The binder covers an exposed strand on the target, along with neighbouring strands and loops, where hydrophobic side chains sit among charged ones. The target is a putative ATP-dependent zinc protease domain-containing protein from unclassified Gammaproteobacteria, and the design is a 79-residue minibinder.

Target sequence: MSPAARVADRLLIGEVERVNITPPGQSFMARIDTGAAGTSIHASNIVTFERDGRDWVRFQIIHPSMPAAMIIERPLARTVLIKRAGSETRERRLVVKMTVSLGALSEQIDVSLSERATMTYPVLIGRNFLRNLAIVDVSQRLIAQ

Starting binder: MKSSNLNSKVEYEGDIFRVYINGIFILEYDGKDDEITVGPRPITDEEREALVKKYDFTEKEREVLEEYMEFQKEMRESQ

Structure prediction before any mutation:
């Protein structure tokens, strides 16, 4: 593949970047993962409820700079069953729309809510954000504002 | 007439496989990303059997339907 093929219009980013997620309007460390189809954020106490005839999700996000967990309510965008590497079974994820900002990029995308306590970074940025927008240099970190 | 007369619709769009029953969205499989989106209502075992009898699903499509049914069972038992 030639060096000129479709690189000029894309943001160069590292394998780990700081991203802003709105809501709650906070900056999080994120793994940039071209092997992941979707974007996810670590959340706890995830519950669905009905408001005005529509399904909503209430969940909590912990940020190290905040004294208490941030409680967020968003319309439920969809429910997905995904398969993790090395698993024969699917995991259920609730999906909400959030705005993800990284450097000059800012996109409202599907973000799945992950209950996994063992995530190295609270946010994982997948192909639904990266596609057509970014090139990942796995040898670098924190190069995009 | 029994469950084999299910009012159902199966759609294909590129790598996407989608199922409706009585006009209600049931599930969508995105083959590109290997994700199943589940609709607002569960289906019964009888409805699942009717879908399998009515459509000539591939092995992968049958697997997707079975994964969807396992999700439904897990949801009911956790409530």
């Amino acid at each position: 593949m030639s060096p000129a093929a479709r690189v000029a219009d894309r943001l160069l980013i590292g394998e780990v970047e700081r991203v802003n997620i709105t809501p709650p309007g906070q900056s999080f460390m994120a793994r940039i993962d071209t092997g992941a189809a979707g974007t996810s954020i670590h959340a706890s106490n995830i519950v669905t409820f009905e408001r005005d005839g529509r399904d909503w999700v209430r969940f909590q996000i912990i940020h190290p700079s905040m004294p208490a967990a941030m409680i967020i309510e968003r319309p439920l965008a969809r429910t997905v069953l995904i398969k993790r590497a090395g698993s024969e079974t699917r995991e259920r994820r609730l999906v909400v729309k959030m705005t993800v900002s990284l450097g000059a990029l800012s996109e409202q995308i599907d973000v799945s809510l992950s209950e996994r306590a063992t995530m190295t970074y609270p946010v994982l940025i997948g192909r639904n954000f990266l596609r057509n927008l970014a090139i990942v240099d796995v040898s670098q970190r924190l190069i995009a504002q | 007439m029994k469950s084999s007369n299910l009012n159902s619709k199966v759609e294909y769009e590129g790598d996407i496989f989608r199922v409706y029953i009585n006009g209600i969205f049931i599930l969508e499989y995105d083959g590109k990303d290997d994700e199943i989106t589940v609709g607002p209502r569960p289906i019964t075992d009888e409805e699942r059997e009717a879908l399998v009898k009515k459509y000539d699903f591939t092995e992968k499509e049958r697997e997707v339907l079975e994964e969807y049914m396992e999700f439904q069972k897990e949801m009911r038992e956790s409530q």

All structures and binding changes here come from a model's prediction of the interface, not from measurement.

At the start, the binder's fourth strand pairs with that target strand, with backbone hydrogen bonds from Ile36 to target Leu81 and from Val38 to target Thr79. Its second helix lies alongside, putting Phe71 against target Leu81 and Arg92.

Trial 1 is Tyr29Phe/Glu35Lys/Ile36Tyr/Tyr68Asn: predicted binding goes down sharply. The variant has no reliable pose, so its contacts are unknown. In the starting binder, Glu35 forms a salt bridge with target Arg78, and Ile36 rests against target Leu81 and Arg90. Reversing that charge or crowding the strand with a ring could each hurt, but the effects can't be separated.

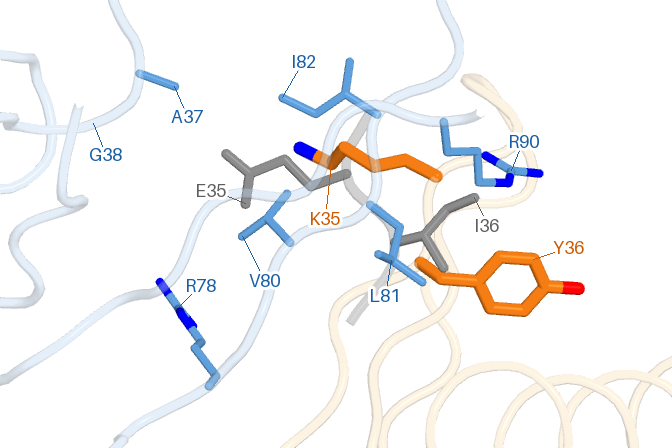
Ile36Tyr and Glu35Lys near target Arg78, Leu81, Ile82 and Arg90, with old side chains gray, new ones orange and target residues blue. Dashes in these pictures mark polar contacts in a single prediction; the text follows the consensus of the predictions, so the two can differ.

In trial 2, the Ile36Met variant's computed affinity falls far below that of the running best, still the starting design. Methionine keeps the backbone pairing and packing with target Leu81 but leaves target Arg90. The binder shifts, and its Thr37 loses a hydrogen bond to target Arg78. A flexible, unbranched side chain may hold the strand less firmly.

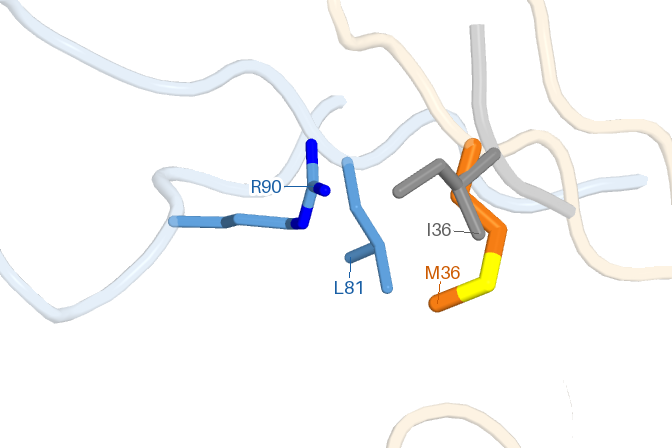
Ile36Met beside target Leu81 and Arg90.

For binding to the target, Ile36Lys/Phe71Leu in trial 3 is predicted to be very detrimental. Both original residues cover target Leu81, and the variant can't be placed with confidence. Putting a charge against that leucine while shrinking its other partner plausibly spoils a hydrophobic patch.

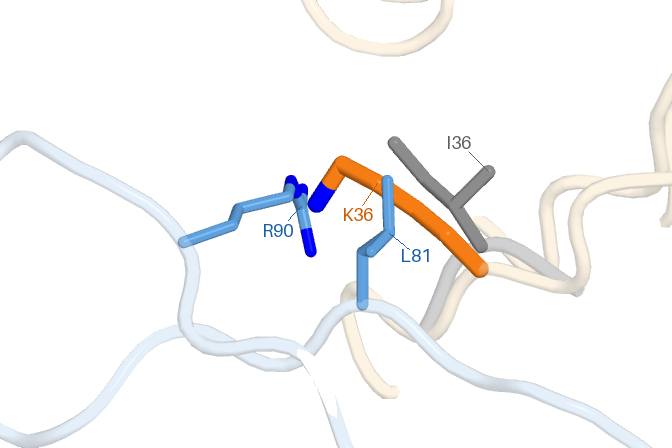
Ile36Lys, overlaid on the earlier design's pose, near target Leu81 and Arg90.

The thing to know about trial 4, Thr37His/Arg41Pro, is that it strengthens the modelled interaction. Histidine keeps threonine's hydrogen bond and packing with target Arg78, and its ring also reaches target Val80. Binder loop position 41 has no lasting contact before or after. The pose adjusts, bringing binder Pro40 onto target Ala77 and binder Phe71 onto target Thr79. Broader packing or a stiffer loop could be responsible, and both replacements carry forward.

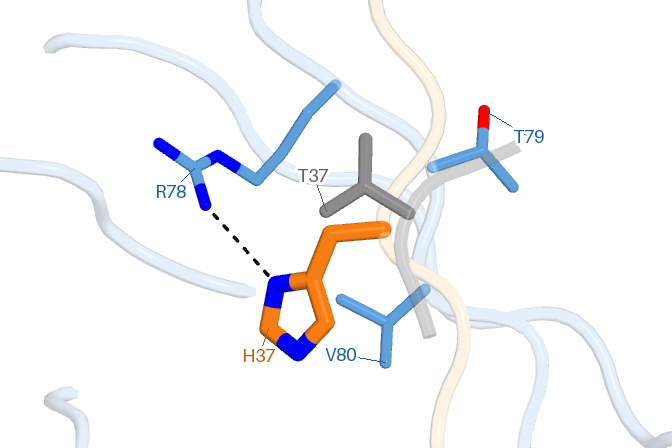
Thr37His alongside target Arg78, Thr79 and Val80.

On to trial 5, Phe25Tyr/Glu35Asp/Ile36Phe/Val38Glu: predicted binding drops steeply, and no dependable pose emerges. In the running best, Ile36 and Val38 both lean on target Leu81, so a bulky ring and a carboxylate there are reasonable suspects. Binder Phe25 touches target Arg78 and binder Glu35 touches target Val80 and Ile82, so those replacements may contribute too.

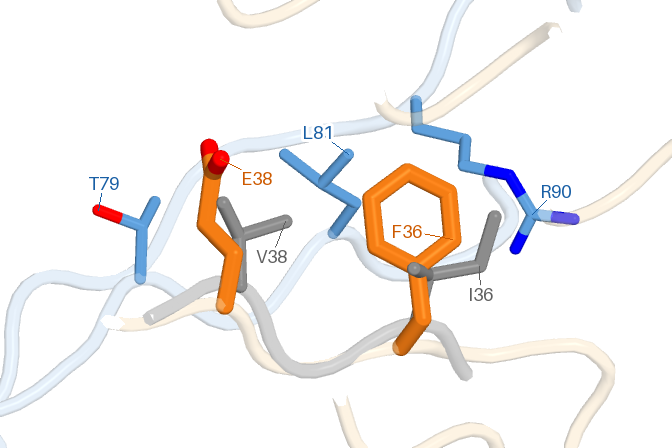
Ile36Phe and Val38Glu, overlaid on the earlier design's pose, near target Thr79, Leu81 and Arg90.

In silico, the affinity of trial 6, Glu35Leu/Gln79Lys, declines relative to the running best. Leucine lies against target Val80 and Ile82 just as glutamate does. At the binder's C-terminus, lysine turns a hydrogen bond with target Asp55 into a salt bridge and touches target Glu50. These contacts look sensible and don't explain the decline.

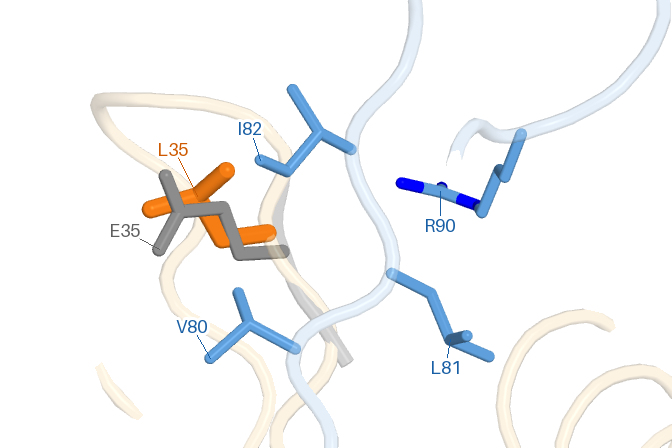
Glu35Leu near target Val80, Leu81, Ile82 and Arg90.

For modelled binding, Glu67Pro in trial 7 is strongly detrimental. The salt bridge to target Arg90 gives way to simple packing. Further along the binder's helix, Glu74 loses its salt bridge to target Arg92 and Met75 comes off target Thr48. Proline lacks the backbone hydrogen that a helix needs, so it probably distorts this one as well as removing a charge pair.

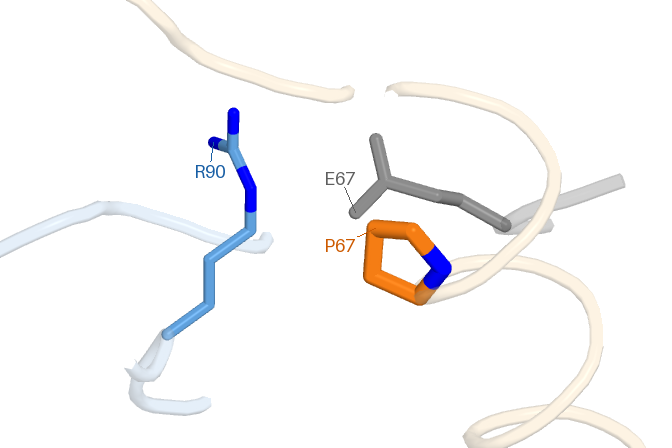
Glu67Pro next to target Arg90.

What to know about trial 8, Glu35Ile, is that it strengthens the predicted interaction. The contacts offer little explanation: glutamate rests on target Val80 and Ile82, whereas isoleucine only grazes that area, though binder Gln79 gains contact with target Phe49. Side chains branched at the beta carbon favor strands, so isoleucine may steady the pairing strand in a way leucine would not. Ile35 joins the running best.

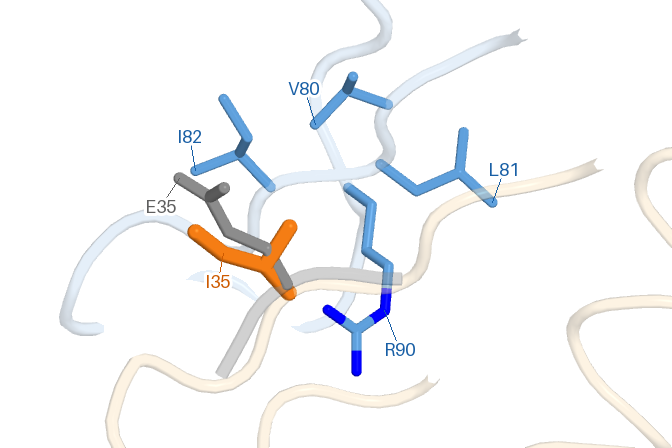
Glu35Ile near target Val80, Leu81, Ile82 and Arg90.

A note on trial 9, Pro42Tyr: computed binding goes down a long way. Proline has no regular partner, and tyrosine gains a hydrogen bond to target Asp55. However, binder Arg76 loses its salt bridge to that aspartate, and binder Pro40 and Gln79 come off target Ala77 and Phe49, respectively. In this setting the new bond seems to cost more than it brings.

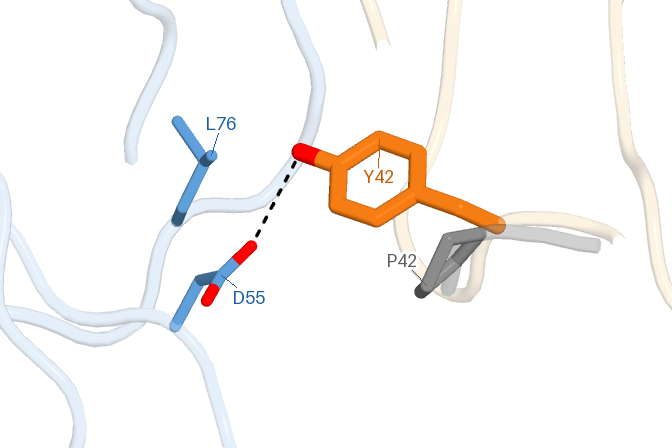
Pro42Tyr with target Asp55 and Leu76.

In trial 10, the Ile36Leu/Pro41Trp/Pro42Tyr/Gln72Lys variant's predicted affinity improves over the running best. Binder Leu36 gives up target Arg90 but keeps both pairing and packing with target Leu81. The other three positions previously had no stable contact. Now Trp41 lies on target Gly53 and Arg54, Tyr42 rests on target Glu50 and Asp55 and hydrogen-bonds to the latter, and Lys72 forms a salt bridge with that same aspartate.

Binder Pro40 also gains a backbone hydrogen bond to target Asp55, while binder Arg76 switches its salt bridge to target Glu50. Since Tyr42 alone is unfavorable, its value probably depends on its neighbours, though no single replacement can take the credit. All four carry forward.

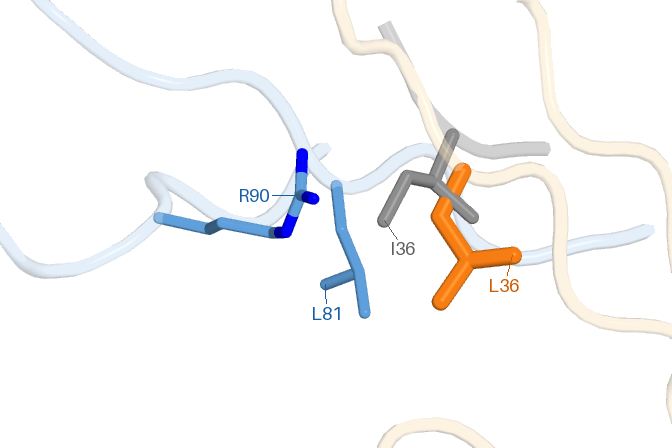
Ile36Leu beside target Leu81 and Arg90.

For binding, trial 11's Asp34Gln/His37Gln/Trp41Asn/Met75Ser is expected to be highly detrimental. Binder Gln37 preserves histidine's contacts, but neutral Gln34 loses the salt bridge to target Arg90 and the packing on target Lys83. Asn41 only brushes the target loop that tryptophan covers, and Ser75 lacks methionine's reach to target Thr48 and Asp55. The combined loss of charge pairing and buried surface is a likely cause.

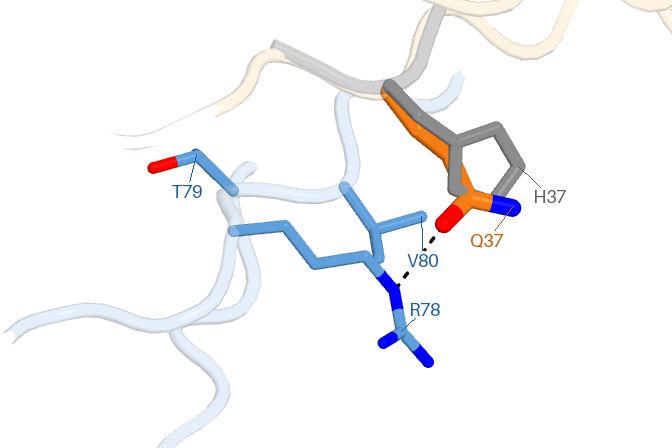
His37Gln alongside target Arg78, Thr79 and Val80.

The thing about trial 12, Asp34Val/Val38Ile, is that it greatly weakens the modelled interaction. There is no trustworthy pose to inspect. Valine can't reproduce aspartate's salt bridge to target Arg90, and the larger isoleucine might crowd the pairing near target Thr79 and Leu81, but either explanation is a guess.

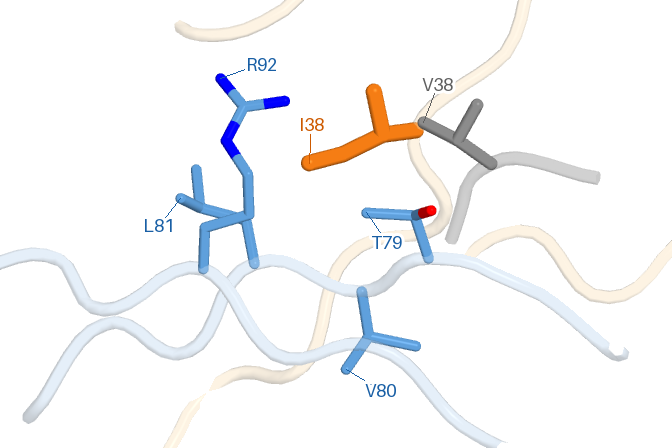
Val38Ile near target Thr79, Val80, Leu81 and Arg92.

Trial 13 is Asp34Ser/Gly39Ser/Tyr42Asn/Lys72Leu: predicted binding goes down heavily. Binder Ser34 hydrogen-bonds to target Arg90 but offers no charge. Ser39, Asn42 and Leu72 make no persistent contact, where all three predecessors at least approach target Asp55. The backbone bond from binder Pro40 to that aspartate also disappears, as does the bridge from binder Arg76 to target Glu50, which suggests a much looser hold on the acidic patch.

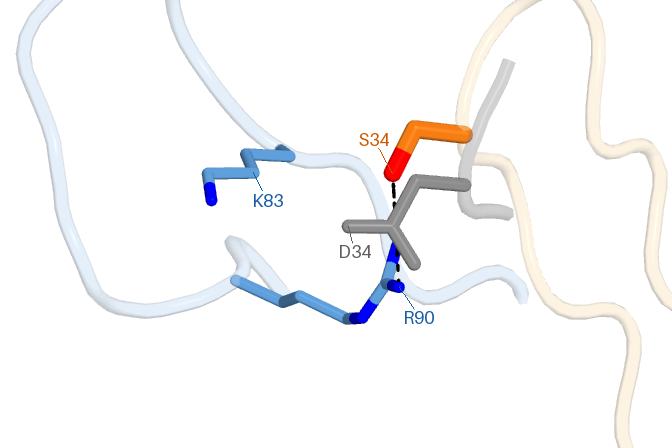
Asp34Ser with target Lys83 and Arg90.

In silico, trial 14's Tyr29Ser/Phe71Trp/Glu74Ser/Arg76Gln variant has much lower affinity than the running best. Tryptophan stays on target Leu81 but loses phenylalanine's contact with target Thr79, and Gln76 gives up the salt bridge to target Glu50. Binder Asp34 loses its bridge to target Arg90 as well. Binder Tyr29 and Glu74 have little or no contact to lose, although removing the tyrosine ring could loosen the binder's own fold.

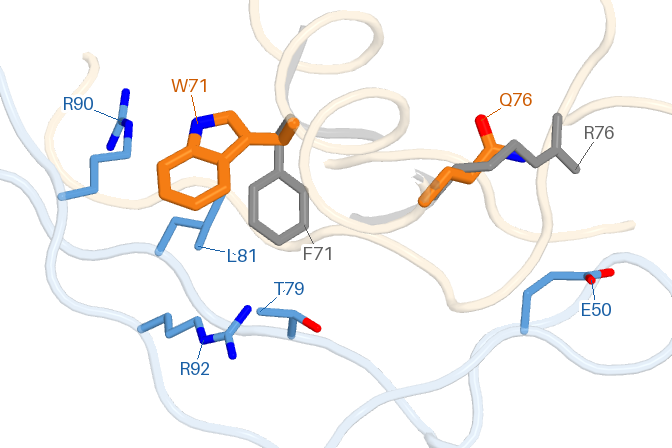
Phe71Trp and Arg76Gln with target Glu50, Thr79, Leu81, Arg90 and Arg92.

For computed binding, Leu36Ala/Lys72Tyr in trial 15 is severely detrimental. Alanine keeps the backbone pairing with target Leu81 but no longer packs against it. Tyr72 merely skims target Asp55, where lysine makes a salt bridge, and binder Tyr42 lets go of target Glu50 and Asp55. Both parts of the interface suffer, so either replacement could be responsible.

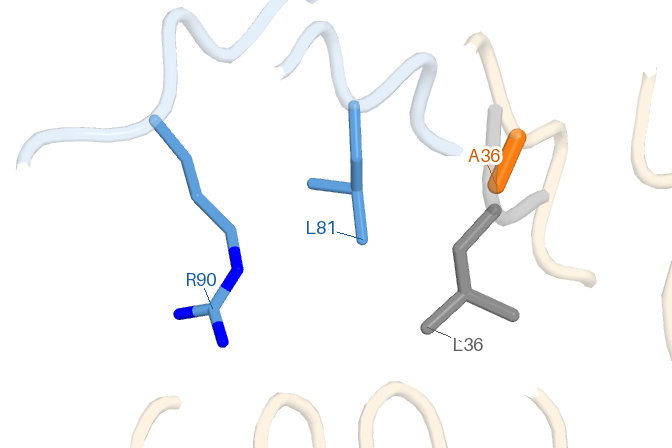
Leu36Ala beside target Leu81 and Arg90.

The thing to know about trial 16, Asp34Gln/Lys72Glu, is that it weakens the predicted interaction. Glutamine loses aspartate's bonds to target Arg90, and glutamate, probably repelled by target Asp55, makes no lasting contact. Binder Arg76 also loses its bridge to target Glu50. A new backbone hydrogen bond from binder Tyr42 to target Gly53 apparently doesn't make up the difference.

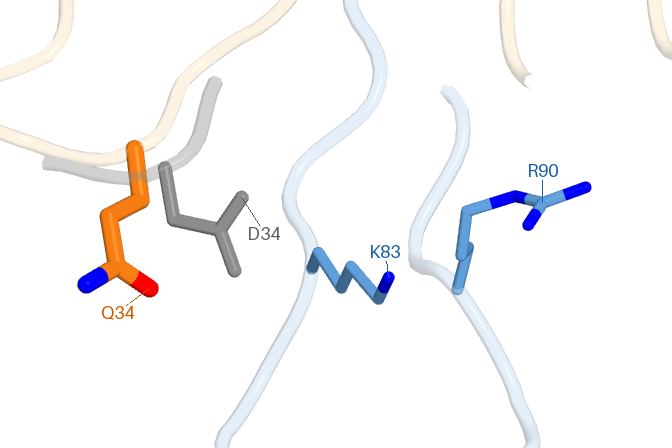
Asp34Gln with target Lys83 and Arg90.

The best design overall is the one from trial 10, predicted to bind far better than the start. It carries Glu35Ile/Ile36Leu/Thr37His/Arg41Trp/Pro42Tyr/Gln72Lys, and its interface is modelled with confidence.

Final binder: MKSSNLNSKVEYEGDIFRVYINGIFILEYDGKDDILHVGPWYITDEEREALVKKYDFTEKEREVLEEYMEFKKEMRESQ

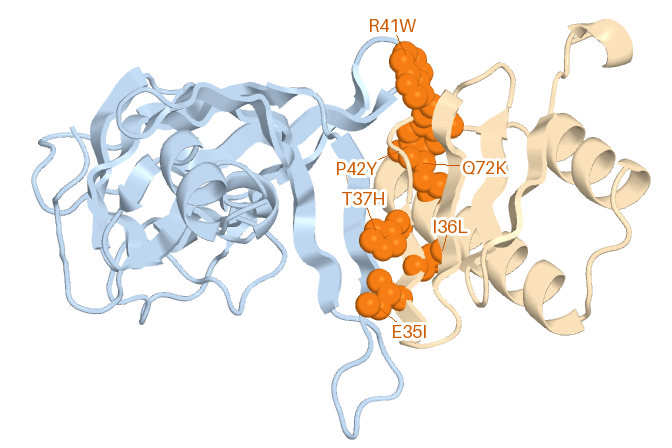
The whole final complex, with the target pale blue, the binder pale orange and side chains that differ from the start as orange spheres.

Against this target, the predictions favor a binder strand paired with target Thr79 and Leu81, using medium-sized, branched hydrophobic side chains: leucine or isoleucine at binder position 36 and valine at 38, with Phe71 covering the same patch from the helix. Isoleucine is preferred at binder position 35, and His37 fits against target Arg78 and Val80.

They also favor matching the charges on either side. Binder Asp34 and Glu67 meet target Arg90, while binder Lys72 and Arg76 meet target Asp55 and Glu50, respectively. Around that acidic patch, the best design adds packing from aromatic Trp41 and Tyr42 and from Met75, though the support for these comes from combined replacements.

The predictions argue against methionine at binder position 36, proline at 67, and Tyr42 introduced on its own. With less certainty, since the replacements came in groups, they also disfavor tiny, charged or aromatic side chains at 36, changes to Val38, and removal of the charges at 34, 72 or 76.